Student: The target is a bacterial Ada DNA repair metal-binding domain-containing protein.

Target sequence: MDEDALYDAFLARDAAHNGTVWAGVTSTGIYCRFTCTARKPLRKNTRFFNSPEAARAAGLRACKRCDPDSA

Starting antibody Fv, numbered sequentially along each chain: VH: EVQLLESGGGLVQPGGSLRLSCAASGFTFSDYLMNWVRQAPGKGLEWVSSILPDGSKTYYADSLKGRFTISRDNSKNTLYLQMNSLRAEDTAVYYCARAQAVAFDIWGQGTLVTVSS VL: QSVLTQPPSASGTPGQRVTISCTGTSSLVGALDFVSWYQQLPGTAPKLLIYGNDKRPSGVPNRFSGSKSGTSASLAISGLRSEDFADYYCGTFDPSKIRWVFGGGTRLEIK

Folding the sequences together gives this model.
Amino acid sequence: MDEDALYDAFLARDAAHNGTVWAGVTSTGIYCRFTCTARKPLRKNTRFFNSPEAARAAGLRACKRCDPDSA
Amino acid sequence: EVQLLESGGGLVQPGGSLRLSCAASGFTFSDYLMNWVRQAPGKGLEWVSSILPDGSKTYYADSLKGRFTISRDNSKNTLYLQMNSLRAEDTAVYYCARAQAVAFDIWGQGTLVTVSS
Amino acid sequence: QSVLTQPPSASGTPGQRVTISCTGTSSLVGALDFVSWYQQLPGTAPKLLIYGNDKRPSGVPNRFSGSKSGTSASLAISGLRSEDFADYYCGTFDPSKIRWVFGGGTRLEIK
Repeated sequence: MDEDALYDAFLARDAAHNGTVWAGVTSTGIYCRFTCTARKPLRKNTRFFNSPEAARAAGLRACKRCDPDSA
Repeated sequence: EVQLLESGGGLVQPGGSLRLSCAASGFTFSDYLMNWVRQAPGKGLEWVSSILPDGSKTYYADSLKGRFTISRDNSKNTLYLQMNSLRAEDTAVYYCARAQAVAFDIWGQGTLVTVSS
Repeated sequence: QSVLTQPPSASGTPGQRVTISCTGTSSLVGALDFVSWYQQLPGTAPKLLIYGNDKRPSGVPNRFSGSKSGTSASLAISGLRSEDFADYYCGTFDPSKIRWVFGGGTRLEIK
């Protein structure tokens, strides 16, 4: 799935990618699951990761609202 | 004020070992990816190693795997680099760096390691 | 192996604008979505100037700006001052190899 389609799913809070893809947000320095209830960032500030480990290794921190590391 | 203070650099012979420390203050140390970045004299920046906030995973530049070990003690707000089997090409200033938002946003002053006979 | 390429040097006169490029290989295209820039004054530690391609941390003057297009990123410095004499590095994170990468650095001279 291309990143534009992933961003549309992220905006929609689509649960289909929970547990397989995470959204990293450079404007806040956090990563989230797609279903996070927080206000969604601009596309230019968003990047997608295939594991929470990769997001953490990029210096992003887990969102406290959606707890992206839990099942 | 957020600060990182490296220590433990010095002169060491090839094949020797050295342990670097980095004392962190002014932020919640256990929330951040911590890193070592080095710079050989007159050369550019080279990433050495990273350790996850909880210490559960470590990463190393390919050329350094097996000789260096990064670790952290979150109860002491301290990052470490154990360097073994040192070579002349390891001569560099070693910087401790905090990562945030896909960047190194806080750097220490660096500590010089010189590997020479 | 993937590299970030910067010109080794750049120059300008006080008051001018200069740009410094940072170009990745095609294998780093995704990694160049989040480029950072660092200033290293002579004899000092690096300092973050730009993160996330175009964002300035608090305390960095707005005459420093960043941009990205395709596999290339640029740092622009307007209103050049003598204290801008430094080495400038771009950096990024490669999520496929879980590693950080820096460019080779650009020495900026103020004439």

Tutor: Every structure and binding outcome here is computed rather than measured.

Student: The first candidate is heavy Ala99→Met, in CDR-H3, where the alanine only grazes target Gly59. In the model, does it tighten or loosen the complex?

Tutor: It loosens the modelled complex. Methionine reaches target Ala58 and Gly59, but two hydrogen bonds to the target backbone disappear: heavy Ala101 to Gly59, and light Trp100 to Ala57. The longer side chain probably crowds its neighbours out of position, and the starting sequence stays.

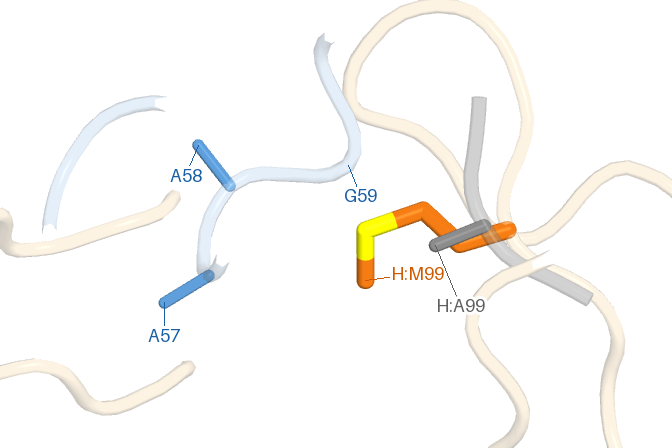
Heavy Ala99→Met near target Ala57, Ala58 and Gly59, with the old side chain gray, the new one orange and target residues blue. Here and below, any dashes link polar atoms that lie close in one sampled model; a bond that most other predictions lack is treated as absent in the text.

Student: Light Phe34, in CDR-L1, rests against target Thr26, Asn45, Thr46 and Arg47. Is light Phe34→Tyr a predicted improvement?

Tutor: No, a regression. Tyrosine keeps target Arg47 and picks up Phe49, but leaves the other three. Its hydroxyl may be hard to accommodate there, shifting the ring. Phenylalanine stays.

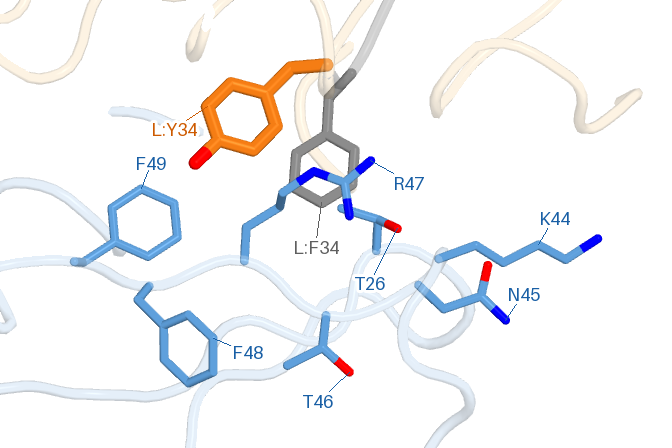
Light Phe34→Tyr with target Thr26 and the stretch from Lys44 to Phe49.

Student: Light Pro95, in CDR-L3, touches target Phe49. Does light Pro95→Ile reduce predicted binding?

Tutor: No, it increases it. Isoleucine contacts both Arg47 and Phe49 on a target strand. Heavy Leu52 also gains target Glu53 and light Ile98 gains target Ala54, although heavy Tyr59 loses its hydrogen bond and packing with Glu53. A branched hydrocarbon plausibly covers this patch better than proline. This candidate becomes the parent sequence.

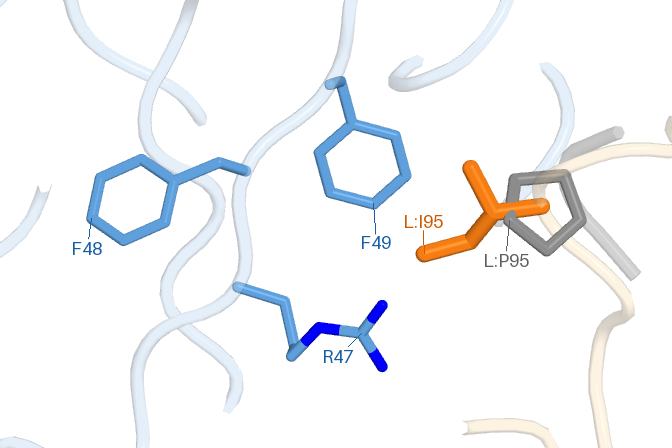
Light Pro95→Ile beside target Arg47, Phe48 and Phe49.

Student: Heavy Leu33, in CDR-H1, lies against target Ala57 and Gly59. Tell me whether heavy Leu33→Ser gains or loses affinity in the model.

Tutor: It gains predicted affinity. Serine trades that packing for a hydrogen bond to the backbone of target Arg56. Heavy Pro53 now meets Arg56 too, and light Phe34 picks up target Asn45 and Thr46. Heavy Tyr59 and light Trp100 lose their links to target Ala57, and light Gly30 its hydrogen bond to target Arg47. A small polar side chain may let the target helix settle closer. The swap joins the parent sequence.

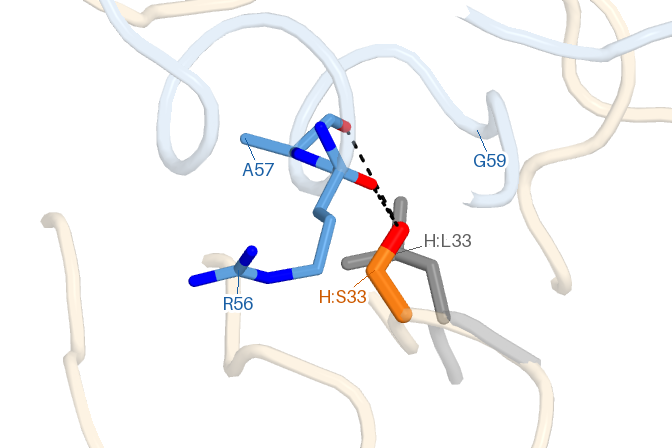
Heavy Leu33→Ser near target Arg56, Ala57 and Gly59.

Student: Heavy Val102, in CDR-H3, touches target Ala58 and Leu60 and makes a backbone-to-backbone hydrogen bond with Ala58. What's heavy Val102→Ala likely to do to predicted binding?

Tutor: Likely nothing. The packing goes, but the backbone bond survives, and light Gly30 regains its bond to target Arg47. The main chain seems to matter more here than the side chain. The parent sequence keeps valine.

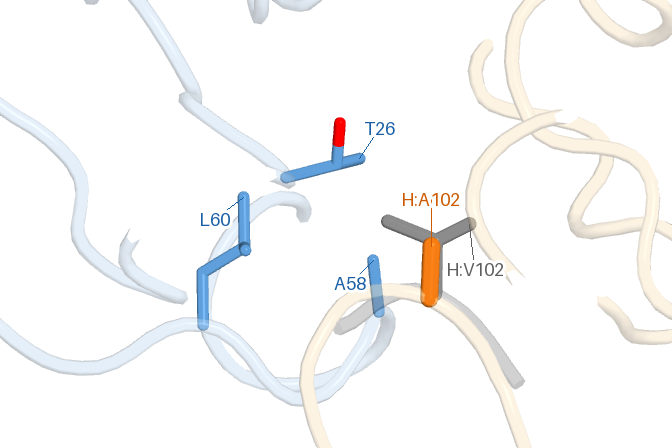
Heavy Val102→Ala with target Thr26, Ala58 and Leu60.

Student: Light Asp54, in CDR-L2, forms a salt bridge with target Lys44. Is the light Asp54→Pro candidate expected to hold on more tightly?

Tutor: Seemingly not; its modelled grip stays similar. Proline finds no lasting contact, and heavy Val102 slips off target Leu60. The salt bridge apparently adds little, perhaps because water competes for both charges. The swap isn't carried forward.

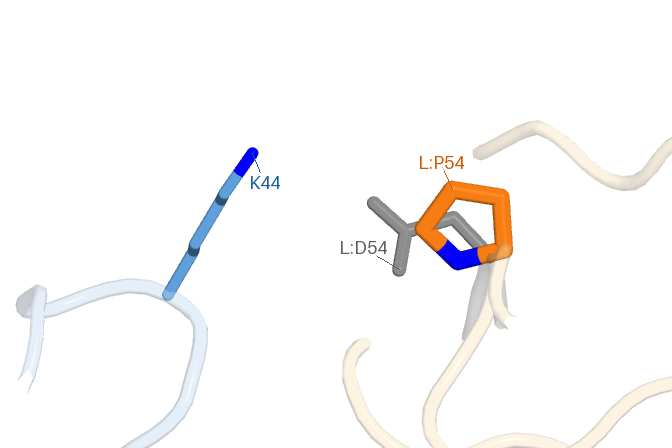
Light Asp54→Pro and target Lys44.

Student: Heavy Leu52, in CDR-H2, sits against Glu53, Arg56 and Ala57 of the target helix. Does heavy Leu52→Phe tighten or loosen the modelled complex?

Tutor: It loosens it greatly. Phenylalanine touches the same residues, but neighbouring heavy Pro53 loses target Arg56. The rigid, bulkier ring may hold the loop away from the helix, so having the same partners needn't mean fitting as well. Leucine remains.

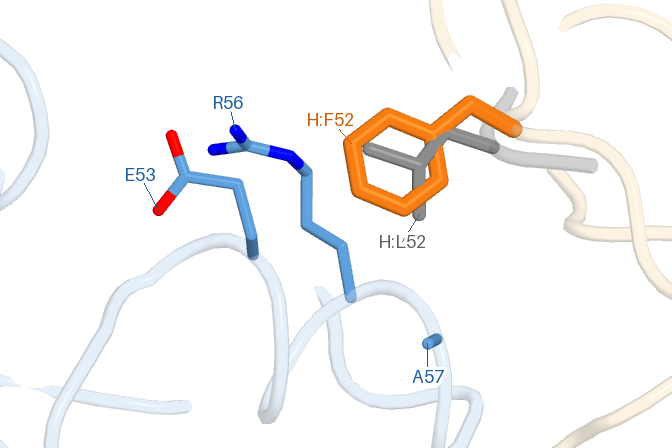
Heavy Leu52→Phe against target Glu53, Arg56 and Ala57.

Student: In the same loop, heavy Lys57 leans on target Glu53. Does heavy Lys57→His improve predicted binding?

Tutor: No, it is neither better nor worse. Histidine touches the same glutamate, which suggests that a full positive charge isn't needed. The parent sequence is unchanged.

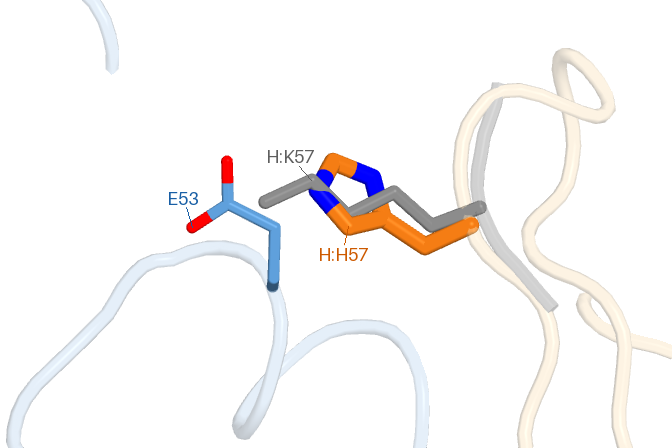
Heavy Lys57→His beside target Glu53.

Student: In the current parent sequence, light Ile95 contacts target Phe49. Does light Ile95→Leu reduce binding in the model?

Tutor: No, predicted binding holds. Leucine keeps that contact, while heavy Tyr32 reaches target Arg61 and light Trp100 again bonds to the backbone of target Ala57. Either branched hydrocarbon seems to suit the patch, and isoleucine stays.

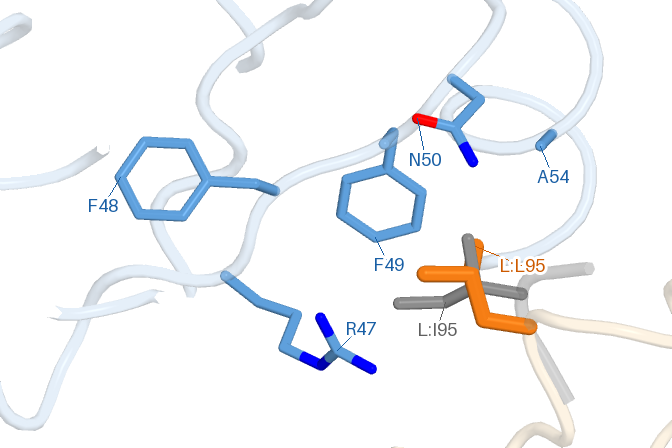
Light Ile95→Leu with target Arg47 through Asn50 and Ala54.

Student: Back to heavy Leu52 and its contacts with target Glu53, Arg56 and Ala57. Tell me whether heavy Leu52→Tyr gains or loses predicted affinity.

Tutor: It loses a great deal. Tyrosine hydrogen-bonds to the backbone of target Glu53 and still touches Glu53 and Arg56, but leaves Ala57. Heavy Ser33 and Pro53 both lose target Arg56, and heavy Lys57 loses target Glu53. Restored hydrogen bonds from light Gly30 and Trp100 don't compensate. Bulk again looks like the problem, and the swap is dropped.

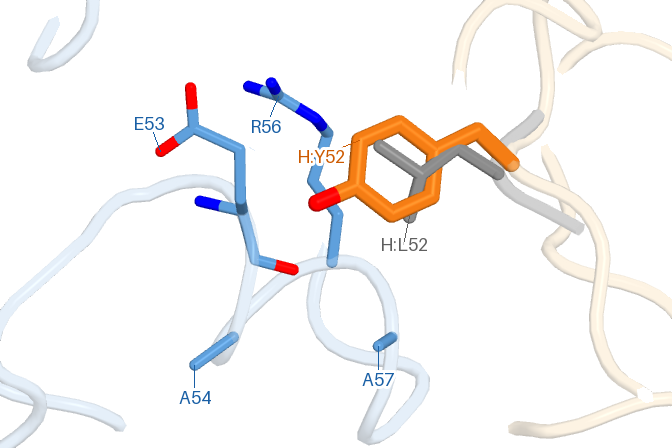
Heavy Leu52→Tyr with target Glu53, Ala54, Arg56 and Ala57.

Student: Heavy Ala101, in CDR-H3, bonds backbone to backbone with target Gly59. What's heavy Ala101→Val likely to do to modelled binding?

Tutor: Likely nothing. Valine preserves the bond and adds contacts with target Thr26 and Gly29. There appears to be room for it, but filling that room brings no clear benefit. Alanine is retained.

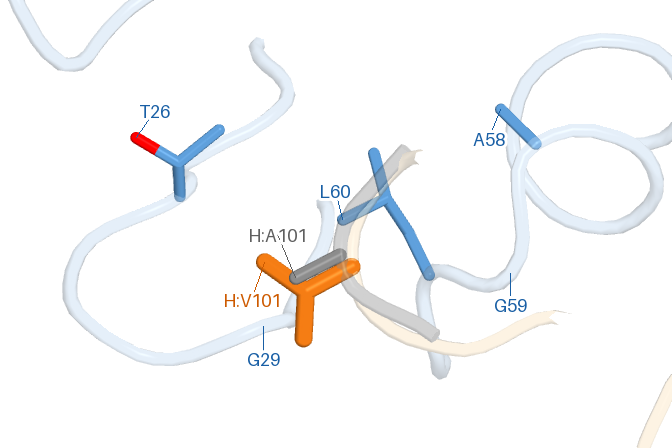
Heavy Ala101→Val among target Thr26, Gly29, Ala58, Gly59 and Leu60.

Student: Heavy Lys57 still rests on target Glu53. Is heavy Lys57→Arg predicted to hold the target more tightly?

Tutor: Seemingly not; its grip stays similar in the model. Arginine keeps the contact and adds a salt bridge to Glu53. With lysine, histidine and arginine all comparable, charge pairing here probably counts for little. Lysine stays.

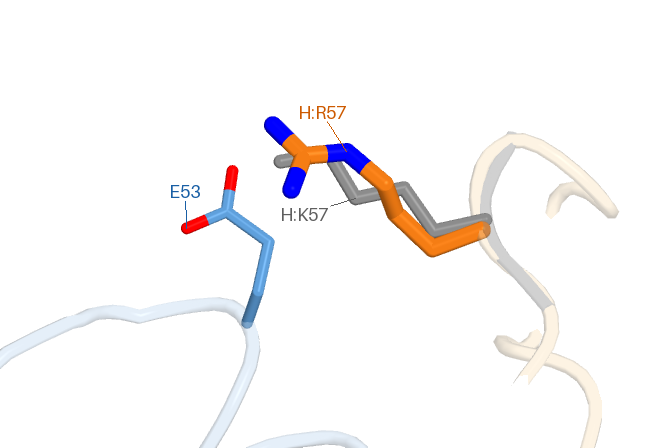
Heavy Lys57→Arg beside target Glu53.

Student: Light Asn53, in CDR-L2, just brushes target Arg47. In the model, does light Asn53→Ala tighten or loosen the complex?

Tutor: It tightens the modelled complex, though alanine makes no persistent contact itself. The light Gly30 backbone regains its hydrogen bond to target Arg47, and heavy Tyr59 returns to target Ala57, while light Asp33 loses its salt bridge with Arg47. Trimming the side chain may let that arginine reposition, but the contacts don't clearly explain the gain. This is the new parent sequence.

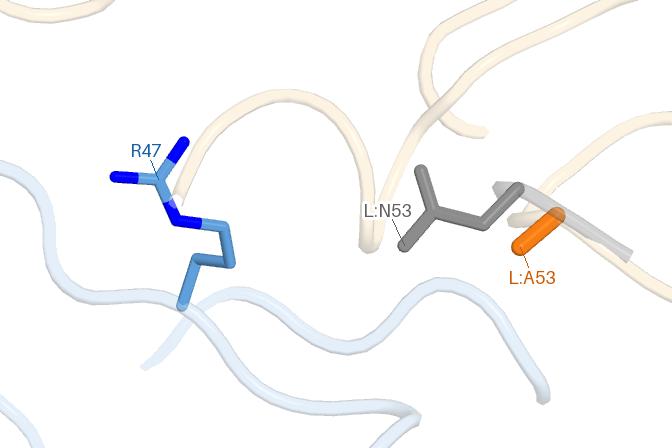
Light Asn53→Ala near target Arg47.

Student: Light Ile95 now touches target Arg47 and Phe49. Does light Ile95→Tyr represent an improvement in predicted binding?

Tutor: No, a regression. Tyrosine touches both residues, and heavy Tyr32 gains target Arg61. However, light Phe34 loses target Phe49, heavy Tyr59 loses target Ala57, and heavy Val102 loses target Leu60. The ring may be too large where isoleucine and leucine fit, disturbing both chains. Isoleucine stays.

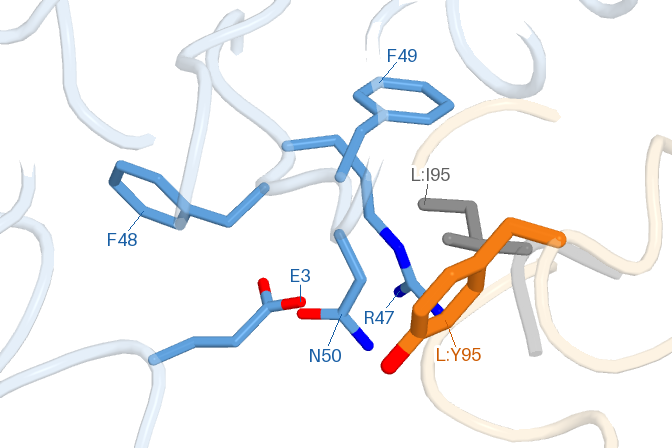
Light Ile95→Tyr with target Glu3 and Arg47 through Asn50.

Student: Heavy Leu52 still meets target Glu53, Arg56 and Ala57. With light Ala53 now in place, does heavy Leu52→Tyr reduce predicted binding?

Tutor: Yes, sharply. Tyrosine again bonds to the backbone of target Glu53 and touches Glu53 and Arg56 without Ala57, while heavy Pro53 loses Arg56. Seeing this in both backgrounds points to a poor local fit. The parent sequence stands.

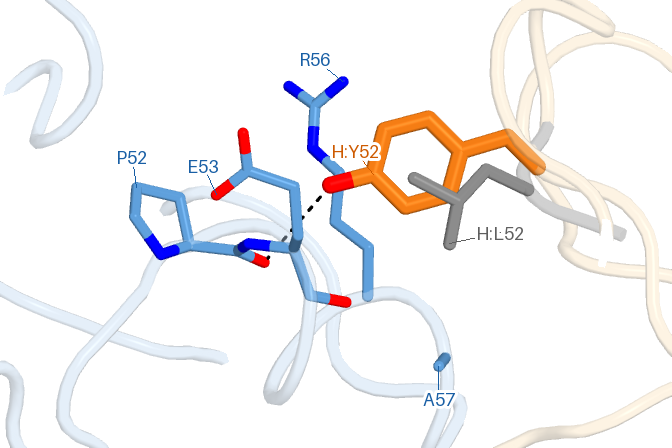
Heavy Leu52→Tyr with target Pro52, Glu53, Arg56 and Ala57.

Student: From those same leucine contacts, tell me whether heavy Leu52→Arg gains or loses affinity in the model.

Tutor: It loses much of its predicted affinity. Arginine forms a salt bridge with target Glu53, but gives up leucine's packing and puts positive charge near target Arg56. Heavy Ser33 and Pro53 lose Arg56, light Ile95 loses target Arg47, and light Asp33 comes near the like-charged target Glu3. Repulsion may contribute, but every replacement here is larger than leucine and separates heavy Pro53 from Arg56, suggesting that size is the shared problem. Leucine is kept.

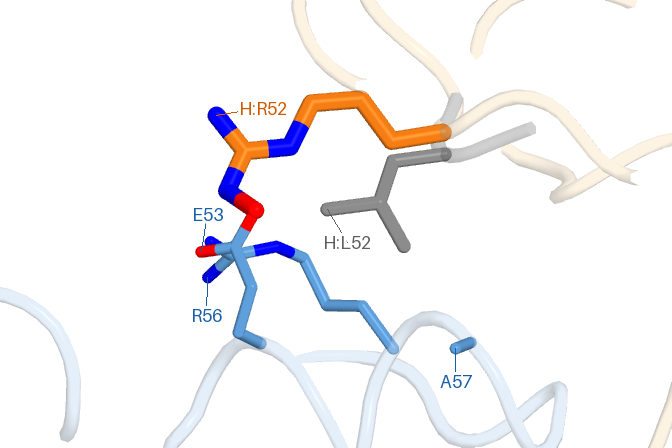
Heavy Leu52→Arg against target Glu53, Arg56 and Ala57.

Student: Which design comes out best overall?

Tutor: The one carrying heavy Leu33→Ser/light Asn53→Ala/light Pro95→Ile. It is predicted to bind far better than the start, and its interface is modelled with confidence.

Final sequence: VH: EVQLLESGGGLVQPGGSLRLSCAASGFTFSDYSMNWVRQAPGKGLEWVSSILPDGSKTYYADSLKGRFTISRDNSKNTLYLQMNSLRAEDTAVYYCARAQAVAFDIWGQGTLVTVSS VL: QSVLTQPPSASGTPGQRVTISCTGTSSLVGALDFVSWYQQLPGTAPKLLIYGADKRPSGVPNRFSGSKSGTSASLAISGLRSEDFADYYCGTFDISKIRWVFGGGTRLEIK

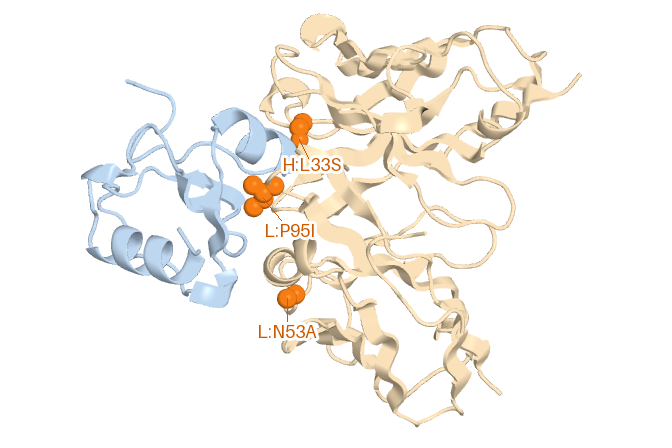
The whole final complex, with the target pale blue, the binder pale orange and the side chains that differ from the start as orange spheres.

Student: So what does this target want from a binder?

Tutor: The predictions favor a close fit on two surfaces. On the target helix from Glu53 to Ala58, they favor leucine at heavy 52 and a small hydrogen-bonding serine at heavy 33, with heavy Pro53 against target Arg56. Heavy Tyr59 and light Phe93, Ile98 and Trp100 cover the helix's alanines, though their roles are untested. At the helix's end, heavy 101 and 102 bond through their backbones to target Gly59 and Ala58, and each tolerates alanine or valine.

Along target Asn45 to Phe49, the predictions favor phenylalanine at light 34 and a branched hydrocarbon, isoleucine or leucine, at light 95. Nearby, light 53 does better as alanine than as asparagine.

They disfavor aromatic rings or arginine at heavy 52, methionine at heavy 99, and tyrosine at light 34 or 95. Salt bridges from heavy 57 or light 54 make little modelled difference. Above all, the predictions favor side chains that fit without displacing their neighbours' packing and backbone hydrogen bonds.